# Stepwise Mutation of a Minibinder to a YdhG-like Domain-Containing Protein

The target is a YdhG-like domain-containing protein from Bacillota.

Target sequence: MMKTEFKSVDQYIENCPPEQQAVLREVRKIIHDTIPEAQEKISYDMPTFELFGGNVIHFAANKAHLGIYPGAAAIVAFAEKLSVYKTTKGAIQIPYTEPLPKQLIEEITEFCAHEREEKYKNKKR

Starting binder sequence: EDLEEFLEENPEEIEDMIEEFVEEFKDFEDWEGTKYAFRRAERFLRYYLEEVFEDLSEEEVEEYQKAIRKRIKKALAQ

Structure prediction before any mutation:
């Protein structure tokens, strides 16, 4: 991976090793198709989807796994479905040797988008 | 809340951040790899402080980031 700061998700992916680019494009498509009105950006040096002026979900290429970073609430909410993966309180690790769990990623993305929308509505009160 | 109480209440999260960082960079053998490792550690730390520990103020985020950064730098120097 090139050692530089990225301005866009396209730039991030293009600067990853070729063997990682396919899985990065796949997860990007799954999330985009789930929340097509979200904006893409780079946050914390990671591809990020944004709604209502706030972050929804991040992803990044790591040495041996794709990382998905949905925040703590999603990891708690999906703990049983995530039991087959290594997780932290803030990260889901999907080995490159395994297919992406498309439906699970869709469900997590929907959860994160809903949480972001609720936080936005509560702030406007 | 003070830093000491935060660290005592979140020891597993801090270890998870350090473990993820160490696993990512254990194969780098040069100083350019070390510089990249520091940037990645800063990004993971900031993500955790802002989006995993959601109740922290901006002042607490800055304070805790400084304290935890020392642990990360120590881990890199080995």
């Amino acid at each position: 991976m090139m050692k530089t700061e990225f301005k866009s998700v396209d730039q991030y992916i293009e600067n990853c090793p070729p063997e990682q680019q396919a899985v990065l494009r796949e997860v990007r498509k799954i999330i985009h198709d789930t929340i097509p009105e979200a904006q893409e950006k780079i946050s914390y040096d990671m591809p990020t989807f944004e709604l209502f002026g706030g972050n929804v979900i991040h992803f990044a290429a790591n040495k041996a796994h794709l990382g998905i970073y949905p925040g703590a609430a999603a990891i708690v909410a999906f703990a049983e479905k995530l039991s087959v993966y290594k997780t932290t309180k803030g990260a889901i690790q999907i080995p490159y040797t395994e297919p992406l769990p498309k439906q699970l990623i869709e469900e997590i993305t929907e959860f994160c988008a809903h949480e972001r929308e609720e936080k936005y509505k509560n702030k406007k009160r | 809340e003070d830093l000491e109480e935060f660290l005592e209440e979140n020891p597993e999260e801090i270890e998870d951040m350090i473990e993820e960082f160490v696993e990512e960079f254990k194969d780098f053998e040069d100083w350019e790899g070390t510089k990249y490792a520091f940037r990645r550690a800063e990004r993971f730390l900031r993500y955790y402080l802002e989006e995993v520990f959601e109740d922290l103020s901006e002042e607490e985020v800055e304070e805790y980031q400084k304290a935890i950064r020392k642990r990360i730098k120590k881990a890199l120097a080995q």

Every structure, contact and outcome described here was computed, not measured in a laboratory.

## 1. Arg46Asn/Glu51Gln

Both mutations fell on the binder's third helix, and together they underperformed the starting design in silico, so neither was kept. Glu51 had hydrogen-bonded to the target's Tyr44, Asn55 and His58; Gln51 kept only the bond to Tyr44. Asn46 still rested against Tyr44, as Arg46 had. Losing the acid's bonds to Asn55 and His58 may have hurt, but the pairing leaves the blame unassigned.

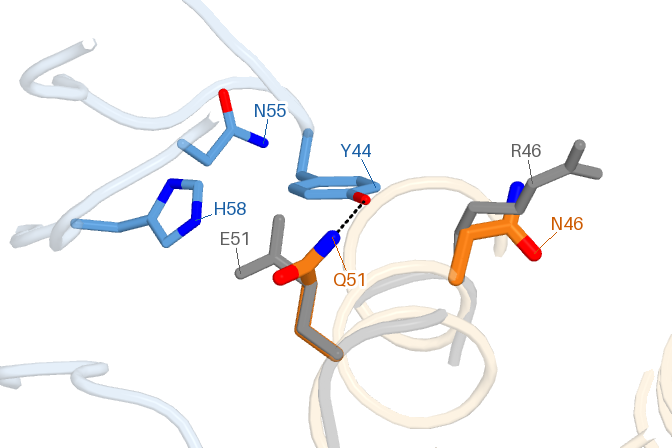
Close-up of Arg46Asn/Glu51Gln, with the old side chains gray, the new ones orange and the target's Tyr44, Asn55 and His58 blue. Here and below, any dashes link polar atoms that lie close in one sampled model; a bond that most other predictions lack is treated as absent in the text.

## 2. Glu13Gln

This mutation on the binder's second helix matched the incumbent in silico, and the starting design was retained. Glu13 had lain against the target's Lys89 and formed a salt bridge with it. The uncharged Gln13 made only slight contact there. Presumably this single charge pair, at the rim of the modelled contacts, contributed little on its own.

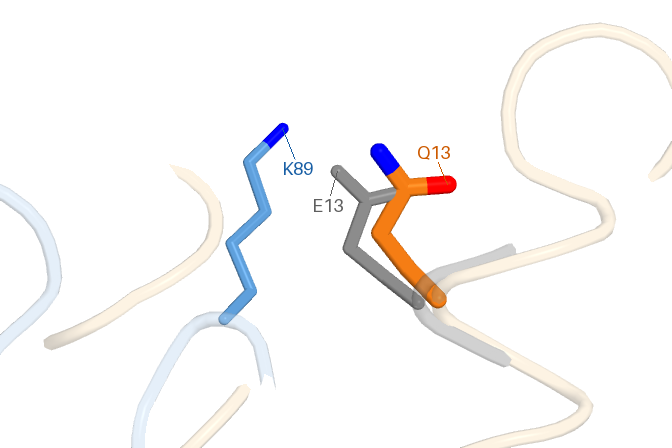
Close-up of Glu13Gln beside the target's Lys89.

## 3. Arg39Ala/Arg40Lys

Two neighbors on the third helix changed together, and the result was level with the incumbent in silico; the starting design stayed in place. Arg39 had hydrogen-bonded to the backbone of the target's Thr4 and paired with Asp45, whereas Ala39 held no lasting contact. Arg40 had only brushed Ala61 and Asn62, and Lys40 did not settle on the target either. The contacts alone would have suggested a loss, and they do not explain why none was predicted.

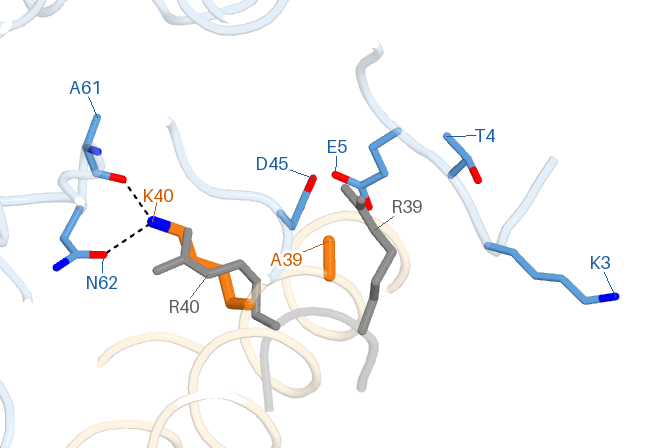
Close-up of Arg39Ala/Arg40Lys with the target's Lys3, Thr4, Glu5, Asp45, Ala61 and Asn62.

## 4. Glu13Gln/Arg40Asp

Here the Gln13 of round 2 was combined with a charge reversal at position 40. The pair underperformed the incumbent in silico and was dropped. Gln13 still lay against the target's Lys89, without the salt bridge, while Asp40 lost Arg40's light touch on Ala61 and Asn62. Salt bridges from the binder's Asp27 to Lys63 and Arg39 to Asp45 also vanished. Since Glu13Gln alone had cost nothing, the reversed charge at position 40 is the likelier culprit, though it was not tested by itself.

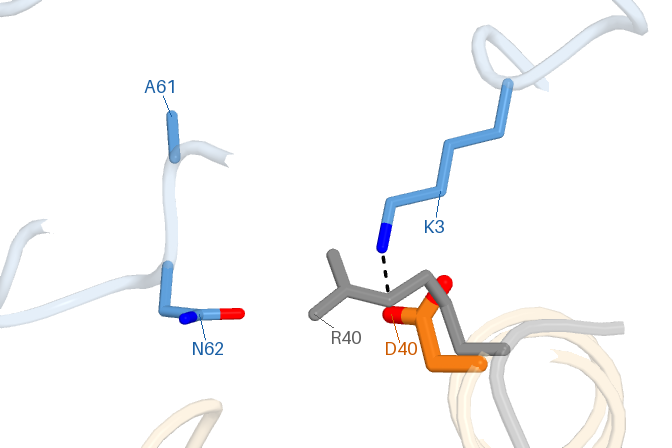
Close-up of Arg40Asp with the target's Lys3, Ala61 and Asn62.

## 5. Tyr48Phe

Removing the hydroxyl from Tyr48, on the third helix, gave a design that matched the incumbent in silico, and the original Tyr was kept. Tyr48 had hydrogen-bonded to the target's Thr88 and lain against Gly90. Phe48 gave up the bond but covered Lys89 as well as Gly90. The retained aromatic ring may have made up for the missing polar contact.

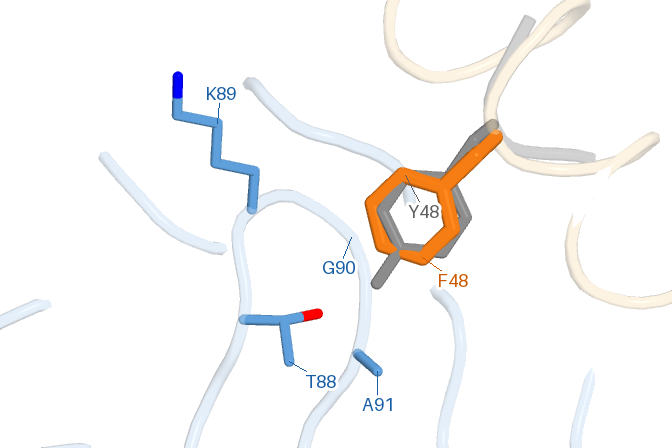
Close-up of Tyr48Phe with the target's Thr88, Lys89, Gly90 and Ala91.

## 6. Glu32Tyr

An acid near the end of the second helix became an aromatic residue. The new design outperformed the incumbent in silico and replaced it, so Tyr32 was carried forward. Glu32 had no lasting contact with the target; Tyr32 lightly touched Pro17. Nearby, the binder's Trp31 now covered Lys63 and Arg39 reached Glu5, although salt bridges from Glu13 to Lys89 and from Asp27 to Lys63 were lost. An aromatic ring probably suits the surface around Pro17 better than a charged acid does.

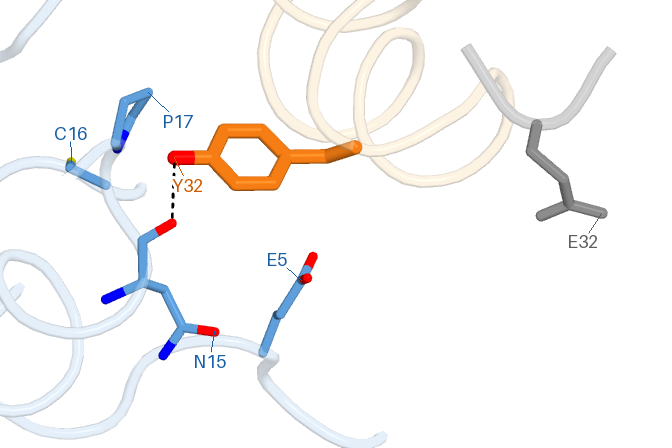
Close-up of Glu32Tyr, the old binder laid onto the new pose, with the target's Glu5, Asn15, Cys16 and Pro17.

## 7. Arg39Gly/Arg40Leu

Both arginines of round 3 were replaced again, this time with uncharged residues, and the design underperformed the incumbent in silico. Tyr32 remained the only accepted change. Arg39 had been paired with the target's Glu5 and Asp45; Gly39 reached nothing. Leu40 leaned on Asp45, where Arg40 had lightly touched several residues, including Tyr44 and Met46. Removing both positive charges beside acidic residues is a plausible cause, since round 3 had kept one at position 40.

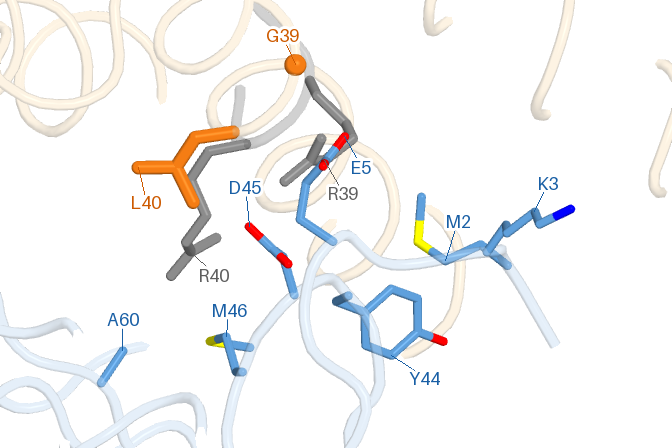
Close-up of Arg39Gly/Arg40Leu with the target's Met2, Lys3, Glu5, Tyr44, Asp45, Met46 and Ala60.

## 8. Tyr47Val

This mutation in the middle of the third helix far underperformed the incumbent in silico and was rejected. Tyr47 had nestled among the target's Tyr44, His58, Tyr69 and Gly90, and its side chain had hydrogen-bonded to the backbone of Gly71 and Gly90. With Val47, the model no longer placed the binder with any confidence, so its new contacts cannot be read. Val is smaller and has neither ring nor hydroxyl, which probably left this central position poorly filled.

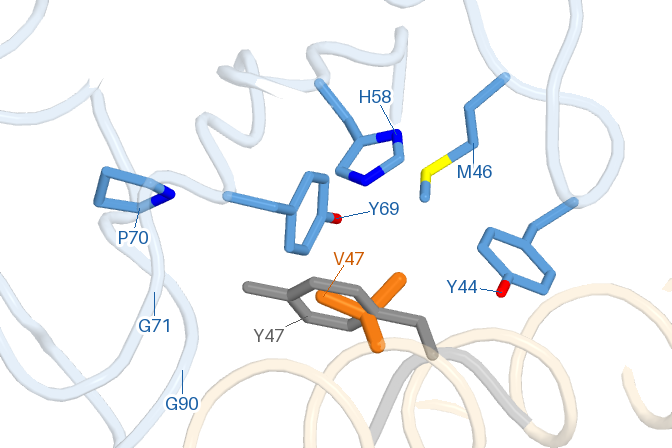
Close-up of Tyr47Val with the target's Tyr44, Met46, His58, Tyr69, Pro70, Gly71 and Gly90.

## 9. Arg43Ser

Shortening this third-helix side chain left the design on a par with the incumbent in silico, and Arg43 was retained. Arg43 had rested against the target's Tyr44 and Asp45; Ser43 still touched Tyr44 but no longer Asp45. The remaining contact may have been enough, which would make the long, charged side chain useful but not essential.

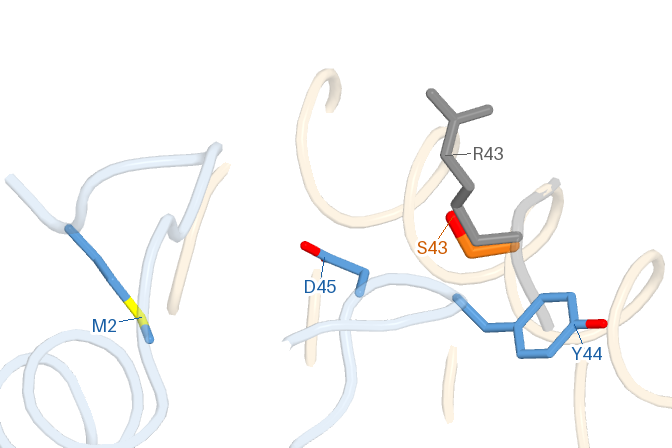
Close-up of Arg43Ser with the target's Met2, Tyr44 and Asp45.

## 10. Val52Ile

One extra carbon was added near the end of the third helix, and the design underperformed the incumbent in silico. Val52 stayed. It had lain against the target's Lys89 and Gly90, and Ile52 kept both while also reaching Gly71. More contact therefore did not mean a better prediction; the added bulk may have crowded a close-fitting spot.

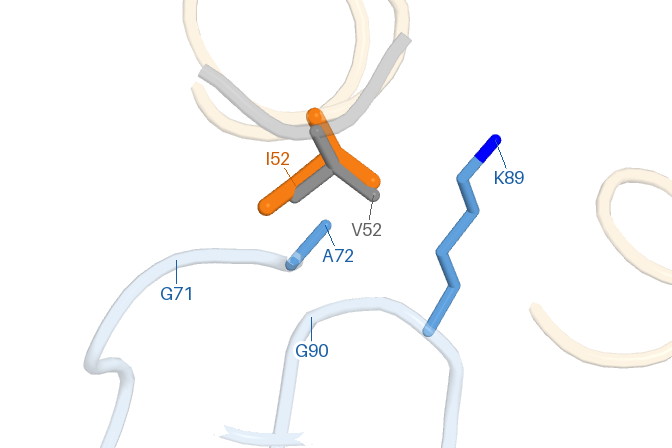
Close-up of Val52Ile with the target's Gly71, Ala72, Lys89 and Gly90.

## 11. Tyr47Leu/Glu51Gln

Position 47 changed once more, now together with the Gln51 of round 1. The pair underperformed the incumbent in silico and was set aside. Leu47 still lay against the target's Tyr44, His58 and Tyr69, but lost Tyr47's hydrogen bonds to the backbone of Gly71 and Gly90. Gln51 gave up Glu51's bonds to Tyr44, Asn55 and His58 for one to the backbone of Tyr69. Lost polar contacts at both positions could account for the decline, and the two cannot be separated.

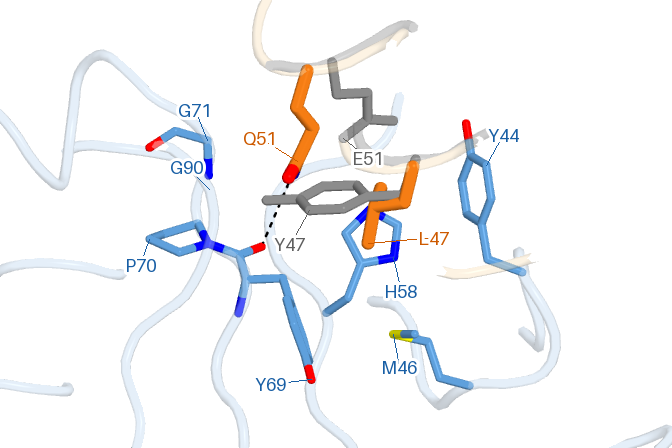
Close-up of Tyr47Leu/Glu51Gln with the target's Tyr44, Met46, His58, Tyr69, Pro70, Gly71 and Gly90.

## 12. Tyr32Phe/Tyr48Leu

Two tyrosines, one on each of the second and third helices, were replaced, and the design underperformed the incumbent in silico. Both tyrosines stayed. Phe32 touched the target's Pro17 as lightly as Tyr32 had. Leu48, however, lost both the hydrogen bond to Thr88 and the contact with Gly90. As Phe48 had been tolerated in round 5, the missing aromatic ring at position 48 is a reasonable suspect, but a contribution from Phe32 cannot be excluded.

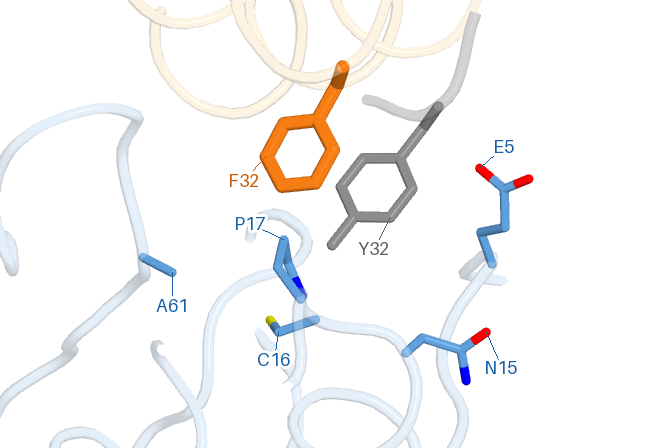
Close-up of Tyr32Phe with the target's Glu5, Asn15, Cys16, Pro17 and Ala61.

## 13. Trp31Glu

A large aromatic residue on the second helix gave way to an acid, and the design outperformed the incumbent in silico. Glu31 joined Tyr32 in the new incumbent. Trp31 had spread over the target's Pro17, Gln20, Ala61, Asn62 and Lys63, whereas Glu31 only grazed Met1 and Pro17. The contacts do not explain this gain; if anything, they point the other way.

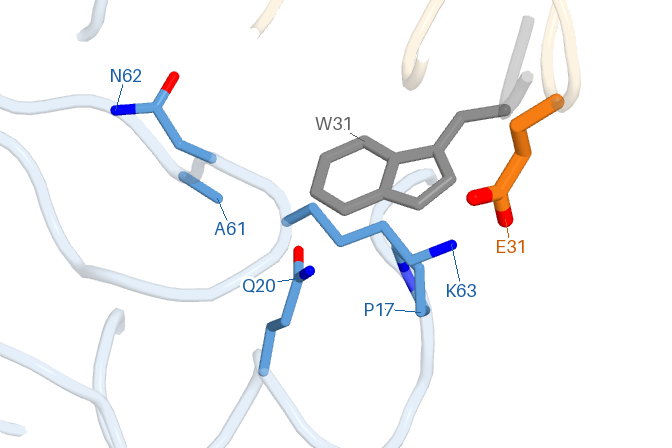
Close-up of Trp31Glu with the target's Pro17, Gln20, Ala61, Asn62 and Lys63.

## 14. Tyr32Glu

This mutation restored the starting residue at position 32, now beside Glu31. It underperformed the incumbent in silico, and Tyr32 was kept. Tyr32 had made light contact with the target's Met1, Met2, Asn15 and Pro17, while Glu32 held on to none of them. The binder's Glu24 also lost hydrogen bonds to Asn62 and His65, although Asp27 regained its salt bridge with Lys63. Together with round 6, this suggests that an aromatic residue suits the position better than an acid.

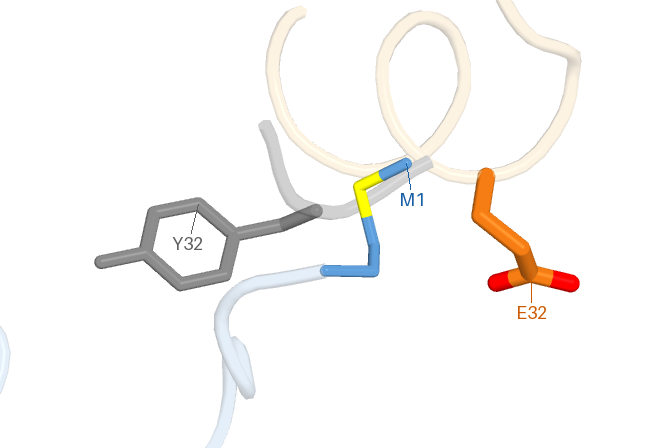
Close-up of Tyr32Glu, the old binder laid onto the new pose, with the target's Met1.

## 15. Arg40Lys

The Lys40 of round 3 returned, this time alone, and underperformed the incumbent in silico. Arg40 was retained. In the current model Arg40 hydrogen-bonded to the target's Asn62; Lys40 bonded to the backbone of Asp45 instead. The positive charge was unchanged, so the lost bond to Asn62 may be what mattered. In round 3, where the swap came with Arg39Ala and cost nothing, Arg40 had not made that bond.

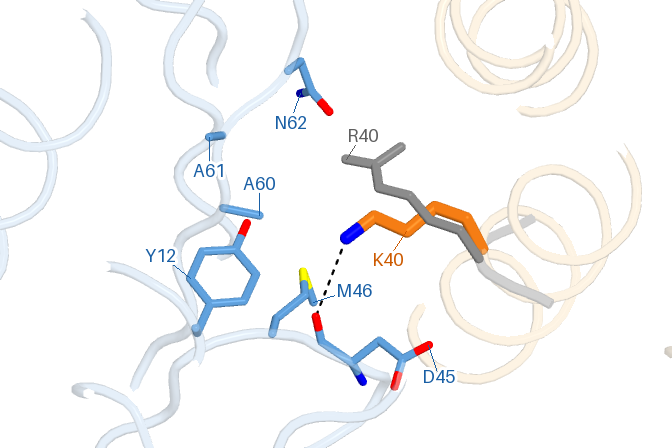
Close-up of Arg40Lys with the target's Tyr12, Asp45, Met46, Ala60, Ala61 and Asn62.

## 16. Glu13Asp/Lys35Ala

One acid replaced another on the second helix, and a lysine on the third was cut back to Ala. The pair outperformed the incumbent in silico, and both mutations were carried forward. Glu13 had been lying against the target's Lys89 without a salt bridge; Asp13 touched it and formed one. Position 35 had no lasting contact before or after. The charge pair with Lys89 may have helped, but Lys35Ala could have contributed in ways the contacts do not show.

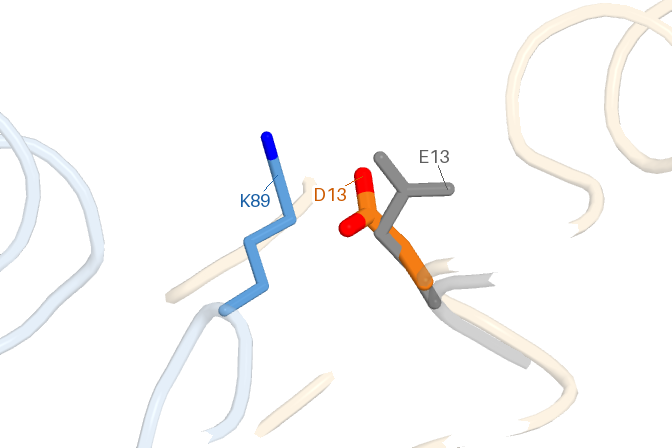
Close-up of Glu13Asp with the target's Lys89.

## 17. Phe44Met/Ala67Gly

An aromatic residue on the third helix became Met, and an Ala on the fourth became Gly. This design outperformed the incumbent in silico, and both mutations were adopted. Met44 lay against the target's Met46 and Tyr69, just as Phe44 had, and position 67 had no lasting contact in either version. The contacts therefore do not explain the gain, nor which mutation produced it.

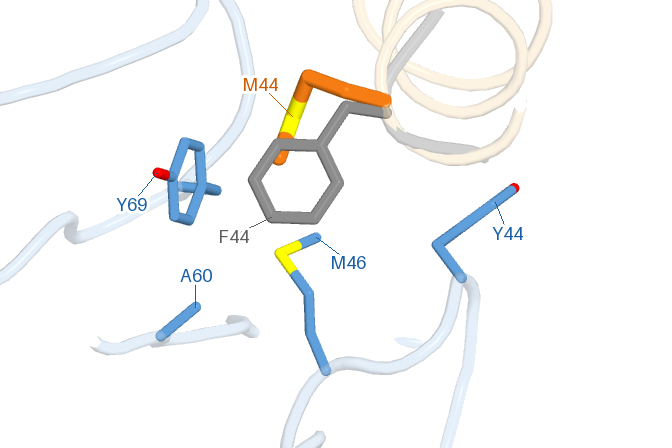
Close-up of Phe44Met with the target's Tyr44, Met46, Ala60 and Tyr69.

## 18. Asp30Glu

Lengthening this second-helix acid by one carbon left the design even with the incumbent in silico, and Asp30 was kept. Asp30 had no lasting contact with the target, while Glu30 formed a salt bridge with Lys63. That extra charge pair brought no predicted advantage, perhaps because it lies at the edge of the interface.

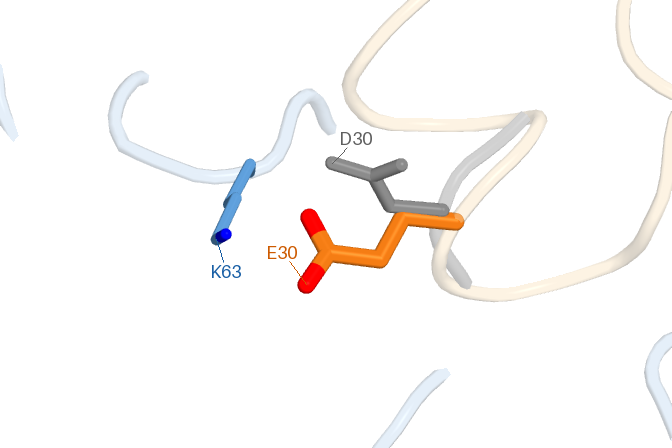
Close-up of Asp30Glu with the target's Lys63.

## Final design

The best design was the one adopted in round 17, carrying Glu13Asp, Trp31Glu, Glu32Tyr, Lys35Ala, Phe44Met and Ala67Gly. It far outperformed the starting design in silico, and its interface was modelled with confidence.

Final binder sequence: EDLEEFLEENPEDIEDMIEEFVEEFKDFEDEYGTAYAFRRAERMLRYYLEEVFEDLSEEEVEEYQKGIRKRIKKALAQ

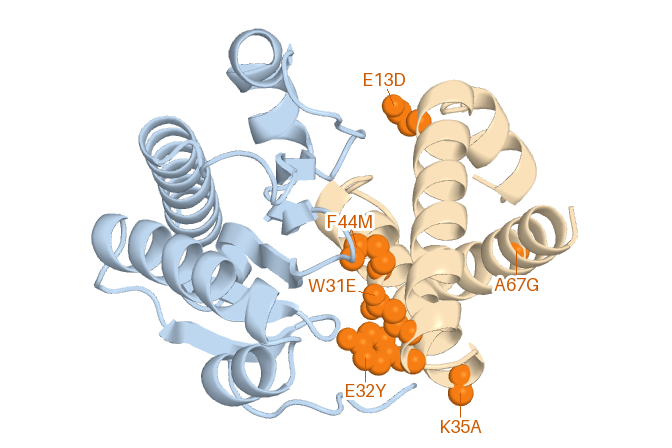
The whole final complex, with the target pale blue, the binder pale orange and the side chains that differ from the start shown as orange spheres.

## What the predictions favor against this target

The binder's third helix carries most of the modelled interface, and the predictions favor Tyr at its center. Tyr47 fills a site formed by the target's Tyr44, Met46, His58, Tyr69 and Gly90 and bonds to the backbone of Gly71 and Gly90. Val there was strongly disfavored, and Leu also fell short, though alongside Glu51Gln. Position 48, facing Thr88 and Gly90, favors an aromatic ring: Phe was tolerated, while Leu failed in company with Tyr32Phe. At position 52, beside Lys89 and Gly90, Val is preferred to the bulkier Ile.

Polar and charged side chains matter around this core. Glu51 is best kept facing Tyr44, Asn55 and His58, although Gln was tried only in pairs. Arg is the safest choice at position 40, where Lys gave mixed results and Asp and Leu both appeared in weaker pairs. Position 43 is more forgiving, since Ser matched Arg.

On the second helix, Tyr is favored over Glu at position 32 and Glu over Trp at position 31. An acid at position 13 can pair with Lys89, but Gln was tolerated, and the gain with Asp came alongside Lys35Ala. Met44 looks favorable with the same doubt, having arrived with Ala67Gly. Above all, the predictions advise against shrinking Tyr47, and against assuming that an added contact or salt bridge will improve a design.